# Designing an antibody Fv against cytochrome C biogenesis protein CcdA

Target sequence: MYIVIFITAKDKAEAEKIARHLVSHKLAACVNISSGVESFFWWENKIDTASEVLLIVKSKKSLFKKIVAAVRAVHSYNVPEIIALPVIDGHKDYLKWINDSLRKK

Starting heavy chain (HC) and light chain (LC), each numbered sequentially: VH: EVQLLESGGGLVQPGGSLRLTCATSGFTFSDYAMSWVRQAPGKGLEWVSSYIKDPTFIYYADSVKGRFTISRDNSKSTLSLHMNSLRAEDSALYFCAKDKNSQKPGLGFGSWGQGTLVTVSS VL: DIQMTQSPSTLSASVGDRVTITCRASQSIDKNLAWYQQKPGKAPKLLIYTASTLHSGVPSRFSGSGSGTEFTLTISSLQPDDFATYYCQHSSSDKYTFGQGTKVEIK

In silico complex, binder last:
Amino acid sequence: MYIVIFITAKDKAEAEKIARHLVSHKLAACVNISSGVESFFWWENKIDTASEVLLIVKSKKSLFKKIVAAVRAVHSYNVPEIIALPVIDGHKDYLKWINDSLRKK
Amino acid sequence: EVQLLESGGGLVQPGGSLRLTCATSGFTFSDYAMSWVRQAPGKGLEWVSSYIKDPTFIYYADSVKGRFTISRDNSKSTLSLHMNSLRAEDSALYFCAKDKNSQKPGLGFGSWGQGTLVTVSS
Amino acid sequence: DIQMTQSPSTLSASVGDRVTITCRASQSIDKNLAWYQQKPGKAPKLLIYTASTLHSGVPSRFSGSGSGTEFTLTISSLQPDDFATYYCQHSSSDKYTFGQGTKVEIK
């Protein structure tokens, strides 16, 4: 089962570190990094804000727990946002490429 | 209600050592990134070191790397700065600072102590 | 490394004036910028974070704006309590950087 994982990071440098870590350990086939994310959330009874970076990770459900552990090791946040969505359909050649990219030789 | 109290400053000779301590109360110490910021007389603010969440997330300004060591004791709710090989340039008022947000470090230093003075002079 | 440069270094103003202080980053920092106020002999106080979000207890006459490399702190009507030195600050994942400060003096 293929998944897409959303991760938010403090800045681009942290996002790049996470992305390289996941790809180099064959935990992700691809990581997209998008800057300019403005986050709004409750903190101490008021709406708080942060300027963040979004990572979009392509992988498989079987690797999710390993991905969480790997991300926590390099992420500066106490409780980082790491949430997965199922890929309900996709271009078959691209999905095959994801699977091949996660195989250790 | 958040309280930060620095201690351990004083007069020391060049090449000497000091240990600064920041006693904290009024918040769950282990949840927050903690930092040291210094200010030389008549000068601006200079970041010294931060302890974010665990030992792999400890950072230093280039000017103090290899000479200063930040540590924390969560059981005593204290932050420490061990300063070795002190130089005249390290003379400053040293502040302990707490991040405003425990989940997202680096948004800003929401609470500050009043500082402890370090003077490096022969 | 990212450098933060404030202008002006010193500003003379009268009570009631609109005051604007500028902070420039050497490369884009999105909205990752905070502003502090410091009075002589006192600890700094956080005013604004995330470029434009007011910290708790900060008067509404203070505002922040900007994104990328250019940021401003504005005091809409200067009060006697506002004569102080103001610092901008950026934090990355492994380094924190302050601007050199802007001193706001009575004219």

Every structure and binding outcome described here is a computational prediction, not a measurement.

## The light-chain loops and their heavy-chain partners

Is the variant with HC G110S and LC D30L/S93P worse at binding than the parent sequence, meaning the best design so far? Yes, it is predicted to be far worse. In the parent sequence, HC Gly110 has no stable contact, LC Asp30 grazes target Ser35, Gly36 and Ser51, and the LC Ser93 backbone hydrogen-bonds to target Asp11. Proline lacks an amide hydrogen and could disrupt that bond, but the variant cannot be placed reliably, so the cause stays open.

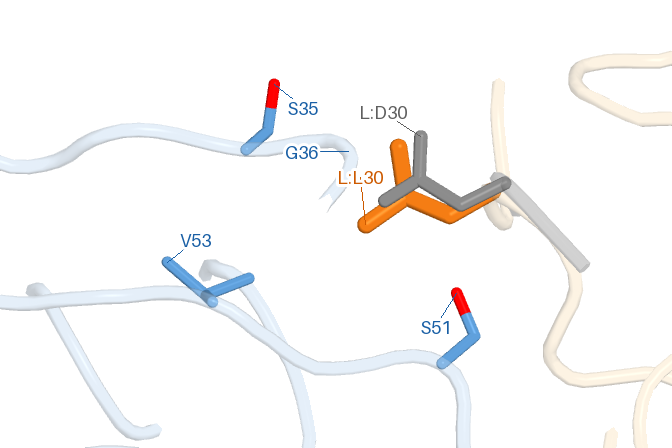
LC D30L near target Ser35, Gly36 and Ser51, with the old side chain gray, the new one orange and target residues blue. These views use one predicted model apiece and draw its polar contacts as dashes; a bond that most other predictions lack is treated as absent in the text.

Does the variant with HC D31K/Q103F and LC T53N lose affinity? Yes, predicted affinity falls. Beforehand, HC Asp31 brushes target Asn78, HC Gln103 rests against target Trp43 and Val79, and LC Thr53 hydrogen-bonds to target Thr49. No dependable complex emerges to show which substitution matters.

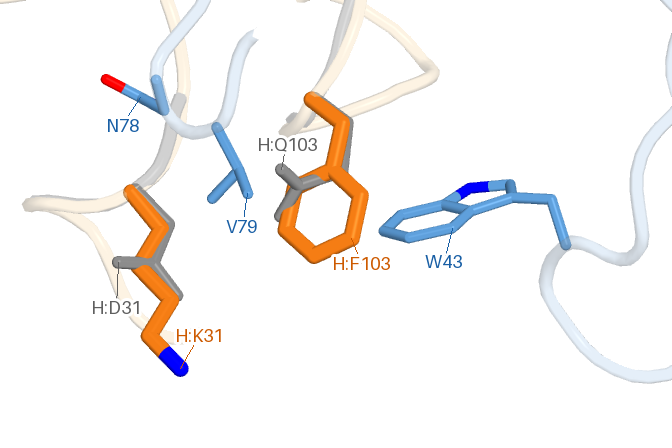
HC D31K/Q103F beside target Trp43, Asn78 and Val79.

Does LC K31R make the binder stick better? No, modelled binding stays roughly where it was. In CDR-L1, arginine reproduces lysine's packing and salt bridge with target Glu38, along with the backbone hydrogen bond to target Ser51. Either long, positive side chain seems to serve, and the parent sequence stands.

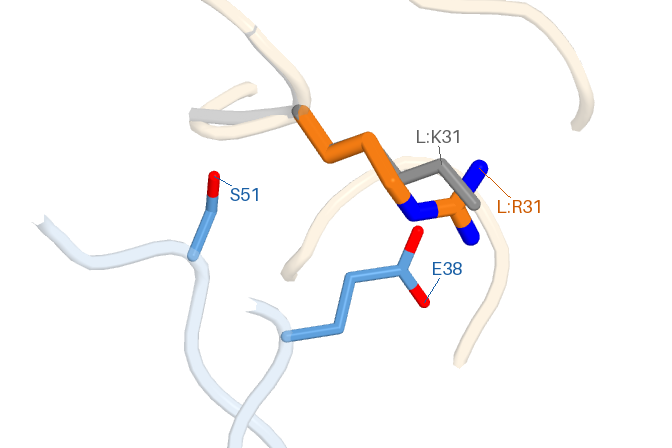
LC K31R with target Glu38 and Ser51.

## The target's helices and adjoining loops

Does HC F57D represent an improvement in binding? No, the prediction is a large regression. HC Phe57, in CDR-H2, lies across target Ala73, Val74, His75 and Ser76, where a helix runs into a loop. With aspartate, no credible binding arrangement is found, probably because a short, charged group cannot replace the ring's broad packing surface.

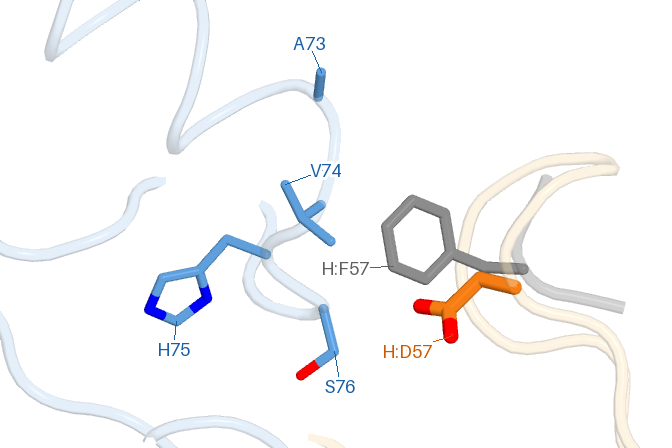
HC F57D at target Ala73 through Ser76.

Is the variant with HC P105T and LC K31R/S93Y worse at binding than the parent sequence? No, it is predicted to be better, and all three substitutions are carried forward. LC Tyr93, in CDR-L3, keeps the backbone bond to target Asp11 and adds packing against target Lys10 and the helix residues Ala13, Glu14 and Lys17. HC Thr105 touches target Ser76 and Tyr77 more lightly than proline, while LC Arg31 preserves lysine's contacts.

Nearby, target Lys10 trades its hydrogen bond with LC Ser92 for bonds with HC Gly106 and LC Ser91, and HC Gln103 gains a backbone bond to target Asn78. The tyrosine is a plausible source of the gain, although this trial does not isolate it.

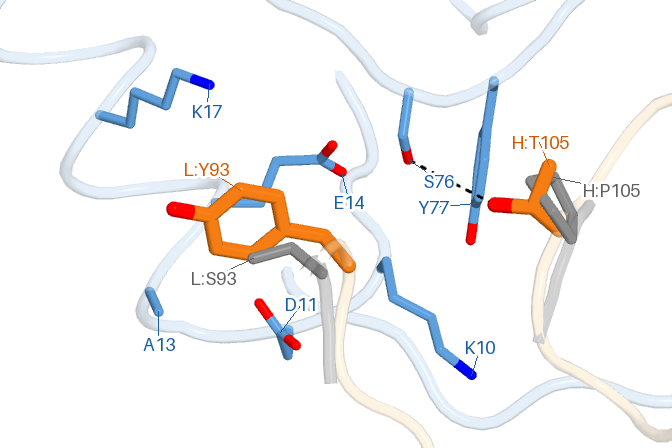
LC S93Y and HC P105T with target Lys10, Ala13, Glu14, Lys17, Ser76 and Tyr77.

## CDR-H3 and the surfaces around target Trp43 and Lys10

Does the HC N101L variant lose affinity? Yes, a loss is predicted. Leucine keeps asparagine's contact with target Trp43 and also reaches Phe41, so the added packing does not explain the result. The position may prefer a polar group: in the starting design, asparagine hydrogen-bonds to target Asp48.

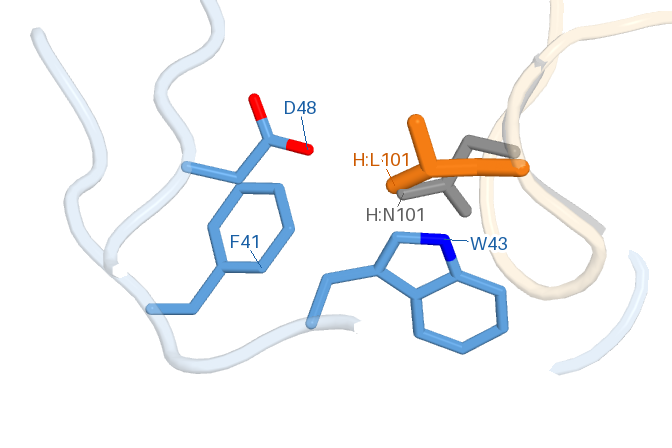
HC N101L among target Phe41, Trp43 and Asp48.

Does HC K100S tighten the binder's hold? No, computed binding is about the same, and lysine stays. Serine gives up the salt bridge to target Asp48 and makes a backbone hydrogen bond to target Trp43. Either the new bond compensates or the salt bridge contributes little.

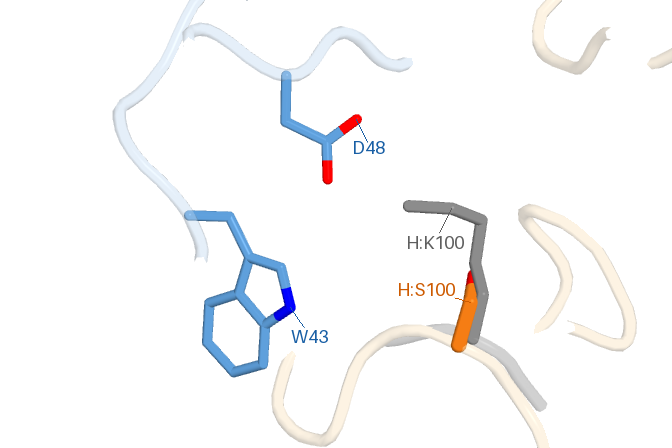
HC K100S with target Trp43 and Asp48.

Is HC Q103I with LC D30S/Y93N an improvement? No, it is a large predicted step backward. HC Ile103 retains glutamine's contacts and LC Ser30 remains peripheral. LC Asn93 keeps the backbone bond but loses all the tyrosine's packing. Target Lys10 also leaves HC Gly106 and LC Ser91 for a salt bridge with LC Asp94. The missing ring and this rearrangement are likely contributors, though the substitutions cannot be separated.

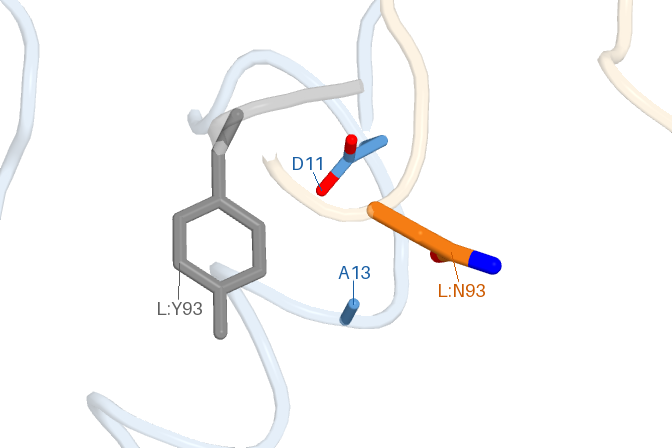
LC Y93N near target Asp11 and Ala13, with the old binder laid onto the new pose.

Does HC I52V/S102T with LC S91T bind less well than the parent sequence? Yes, modelled binding is worse. HC Val52 still skims target Ser76 and HC Thr102 still meets target Trp43, but LC Thr91 loses serine's hydrogen bond to target Lys10. HC Gly106 also releases that lysine, and HC Gln103 loses its contacts with target Asn78 and Val79. Together, even conservative substitutions appear able to unsettle their neighbours.

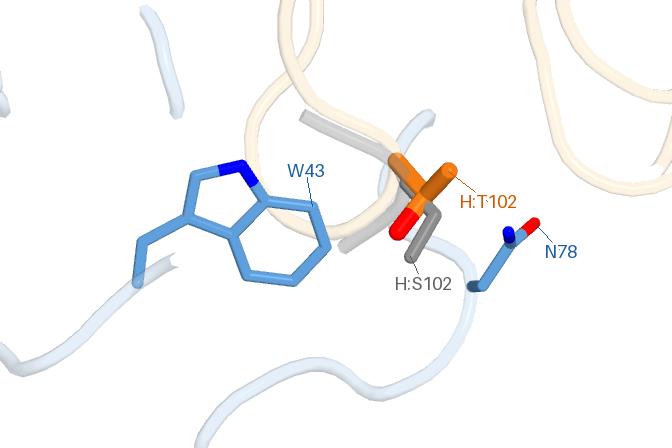
HC S102T beside target Trp43 and Asn78.

Does HC G106F cost affinity? Yes, predicted affinity drops sharply. Glycine's backbone hydrogen-bonds to target Lys10, whereas the variant has no reliable placement. A bulky ring may not fit here, or the loop may need glycine's conformational freedom.

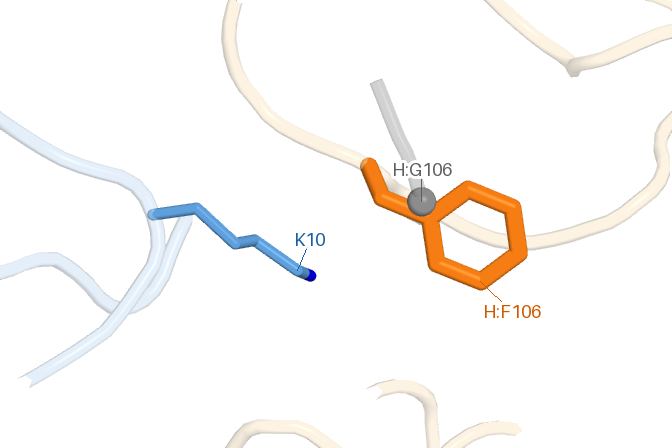
HC G106F near target Lys10, with the variant laid onto the parent sequence's pose.

Does HC Q103W make the binder stick better? Yes, predicted binding improves, and tryptophan joins the parent sequence. Like glutamine, it lies against target Trp43 and Val79 and pairs its backbone with that of target Asn78. Neighbouring HC Ser102 exchanges packing on target Trp43 for a backbone bond to Asn78. The broad indole probably covers this hydrophobic patch more fully. Phenylalanine and isoleucine appear here only alongside other substitutions, so their own effects are unknown.

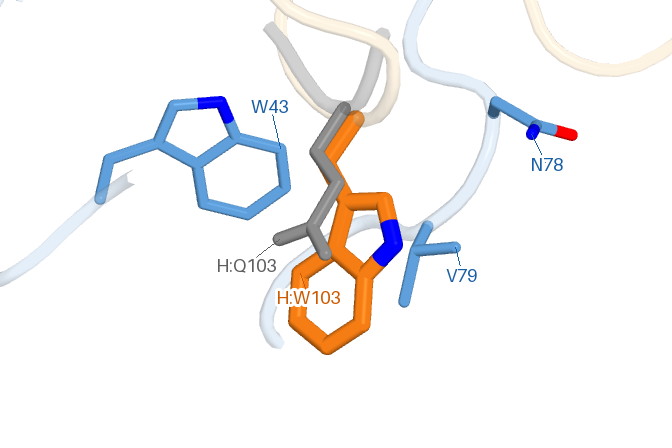
HC Q103W with target Trp43, Asn78 and Val79.

Does HC D31N/W103Q with LC Y93N improve binding? No, it is predicted to be far worse, and its bound position is uncertain. The variant undoes the tryptophan gain, removes the tyrosine that covers the target helix, and alters HC Asp31, whose backbone now bonds to target Asn78. Losing both aromatic surfaces is a reasonable explanation.

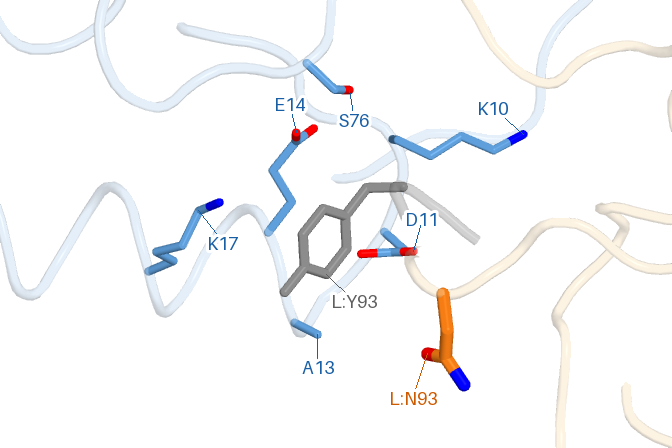
LC Y93N near target Lys10, Asp11, Ala13, Glu14 and Lys17, with the variant laid onto the parent sequence's pose.

## CDR-H2 at the helix end

Is HC F57R worse at binding than the parent sequence? Yes, the prediction is worse. Arginine hydrogen-bonds to the backbone of target His75 and Tyr77 but gives up phenylalanine's packing, and HC Lys53 loses its bonds to the backbone of target Arg72 and His75. As with aspartate, a charged side chain seems a poor exchange for the ring.

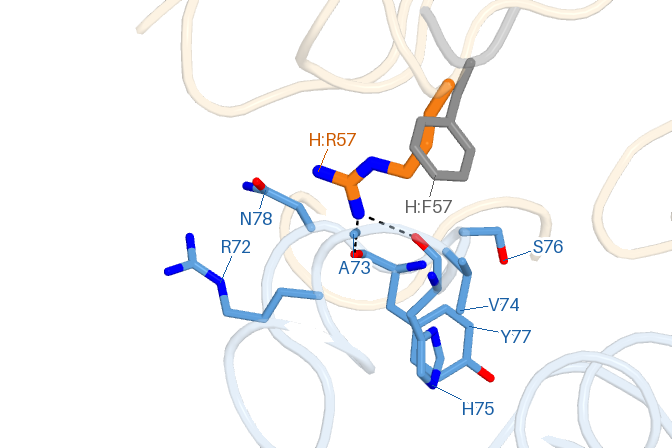
HC F57R along target Arg72 through Asn78.

## The light chain at target Lys10 and the Asp48 to Ser51 strand

Does LC N32K lose affinity? Yes, the computed loss is large. Asparagine, in CDR-L1, hydrogen-bonds to target Lys10. The new lysine bonds to the backbone of target Lys10 and Ser51 and leans on Asp11. Meanwhile, HC Gly106 loses its bond to target Lys10, and LC Asp94 comes close to the like-charged target Asp11. A longer, positive side chain probably disturbs the polar network around the target's lysine.

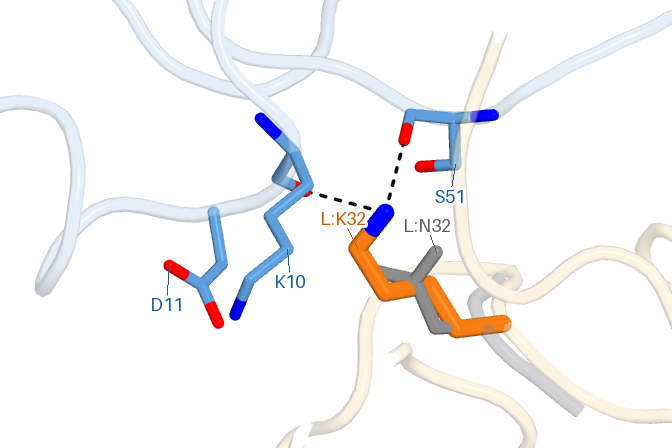
LC N32K with target Lys10, Asp11 and Ser51.

Does HC G106S with LC Y49H/S91F strengthen binding? No, predicted binding is far weaker, with no trustworthy model of the complex. In the parent sequence, HC Gly106 and LC Ser91 both bond to target Lys10, and the framework residue LC Tyr49 bonds to target Asp48. Crowding around the lysine could be responsible, but no single substitution can be blamed.

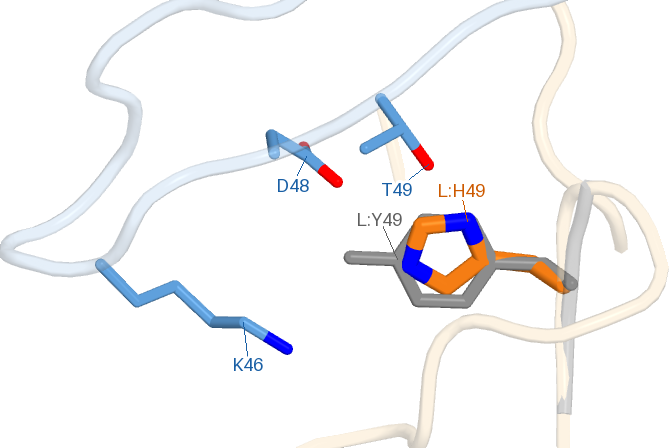
LC Y49H near target Lys46, Asp48 and Thr49, with the variant laid onto the parent sequence's pose.

Does LC T50P represent an improvement? Yes, an improvement is predicted, and proline is kept. This CDR-L2 residue still sits against target Thr49 and Ala50, but loses threonine's hydrogen bond to the Thr49 backbone and its packing on Ser51. LC Tyr49 switches from target Asp48 to Lys10, HC Trp103 gains a backbone bond with target Val79, and HC Thr105 settles against target Tyr77. Proline may stiffen the loop in a way that seats the wider interface better.

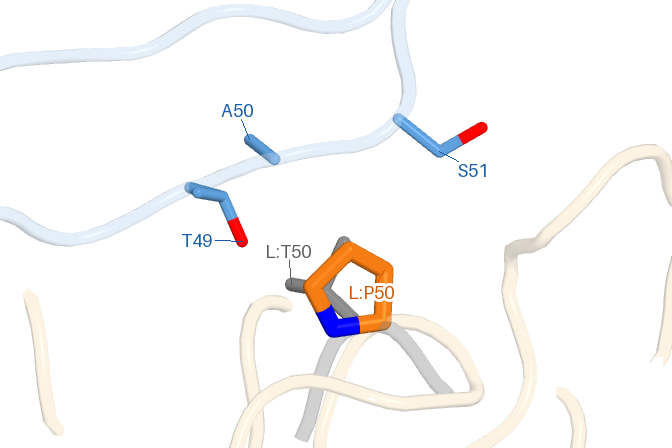
LC T50P beside target Thr49, Ala50 and Ser51.

## The whole interface

The best design carries HC Q103W/P105T and LC K31R/T50P/S93Y. It is predicted to bind far better than the starting design, with moderate confidence in the modelled interface.

Final sequence: VH: EVQLLESGGGLVQPGGSLRLTCATSGFTFSDYAMSWVRQAPGKGLEWVSSYIKDPTFIYYADSVKGRFTISRDNSKSTLSLHMNSLRAEDSALYFCAKDKNSWKTGLGFGSWGQGTLVTVSS VL: DIQMTQSPSTLSASVGDRVTITCRASQSIDRNLAWYQQKPGKAPKLLIYPASTLHSGVPSRFSGSGSGTEFTLTISSLQPDDFATYYCQHSSYDKYTFGQGTKVEIK

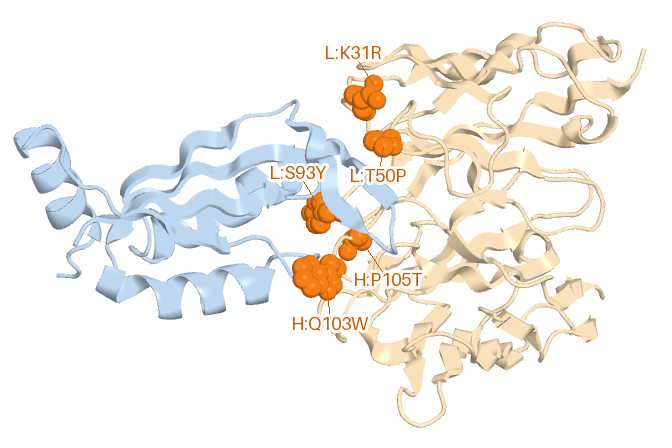
The final complex, with the target pale blue, the binder pale orange and side chains that differ from the start as orange spheres.

The predictions favor aromatic side chains on separate target patches: HC Phe57 over Ala73 to Ser76, HC Trp103 against Trp43 and Val79, and LC Tyr93 against Lys10, Ala13 and Glu14. Single substitutions support the first two, while the case for tyrosine rests on combined ones.

They also favor a close polar fit around target Lys10, supplied by the HC Gly106 backbone and LC Asn32, Tyr49 and Ser91. Proline suits LC position 50, and asparagine is preferred to leucine at HC position 101. Lysine or arginine serves at LC position 31, opposite target Glu38, and HC position 100 tolerates serine. HC Lys53 and Lys104 make polar contacts in both the starting and final models, but are untested.

The predictions argue against charge at HC position 57, bulk at HC position 106 and lysine at LC position 32. They favor judging each substitution across the whole interface, since a new local contact can come with losses elsewhere.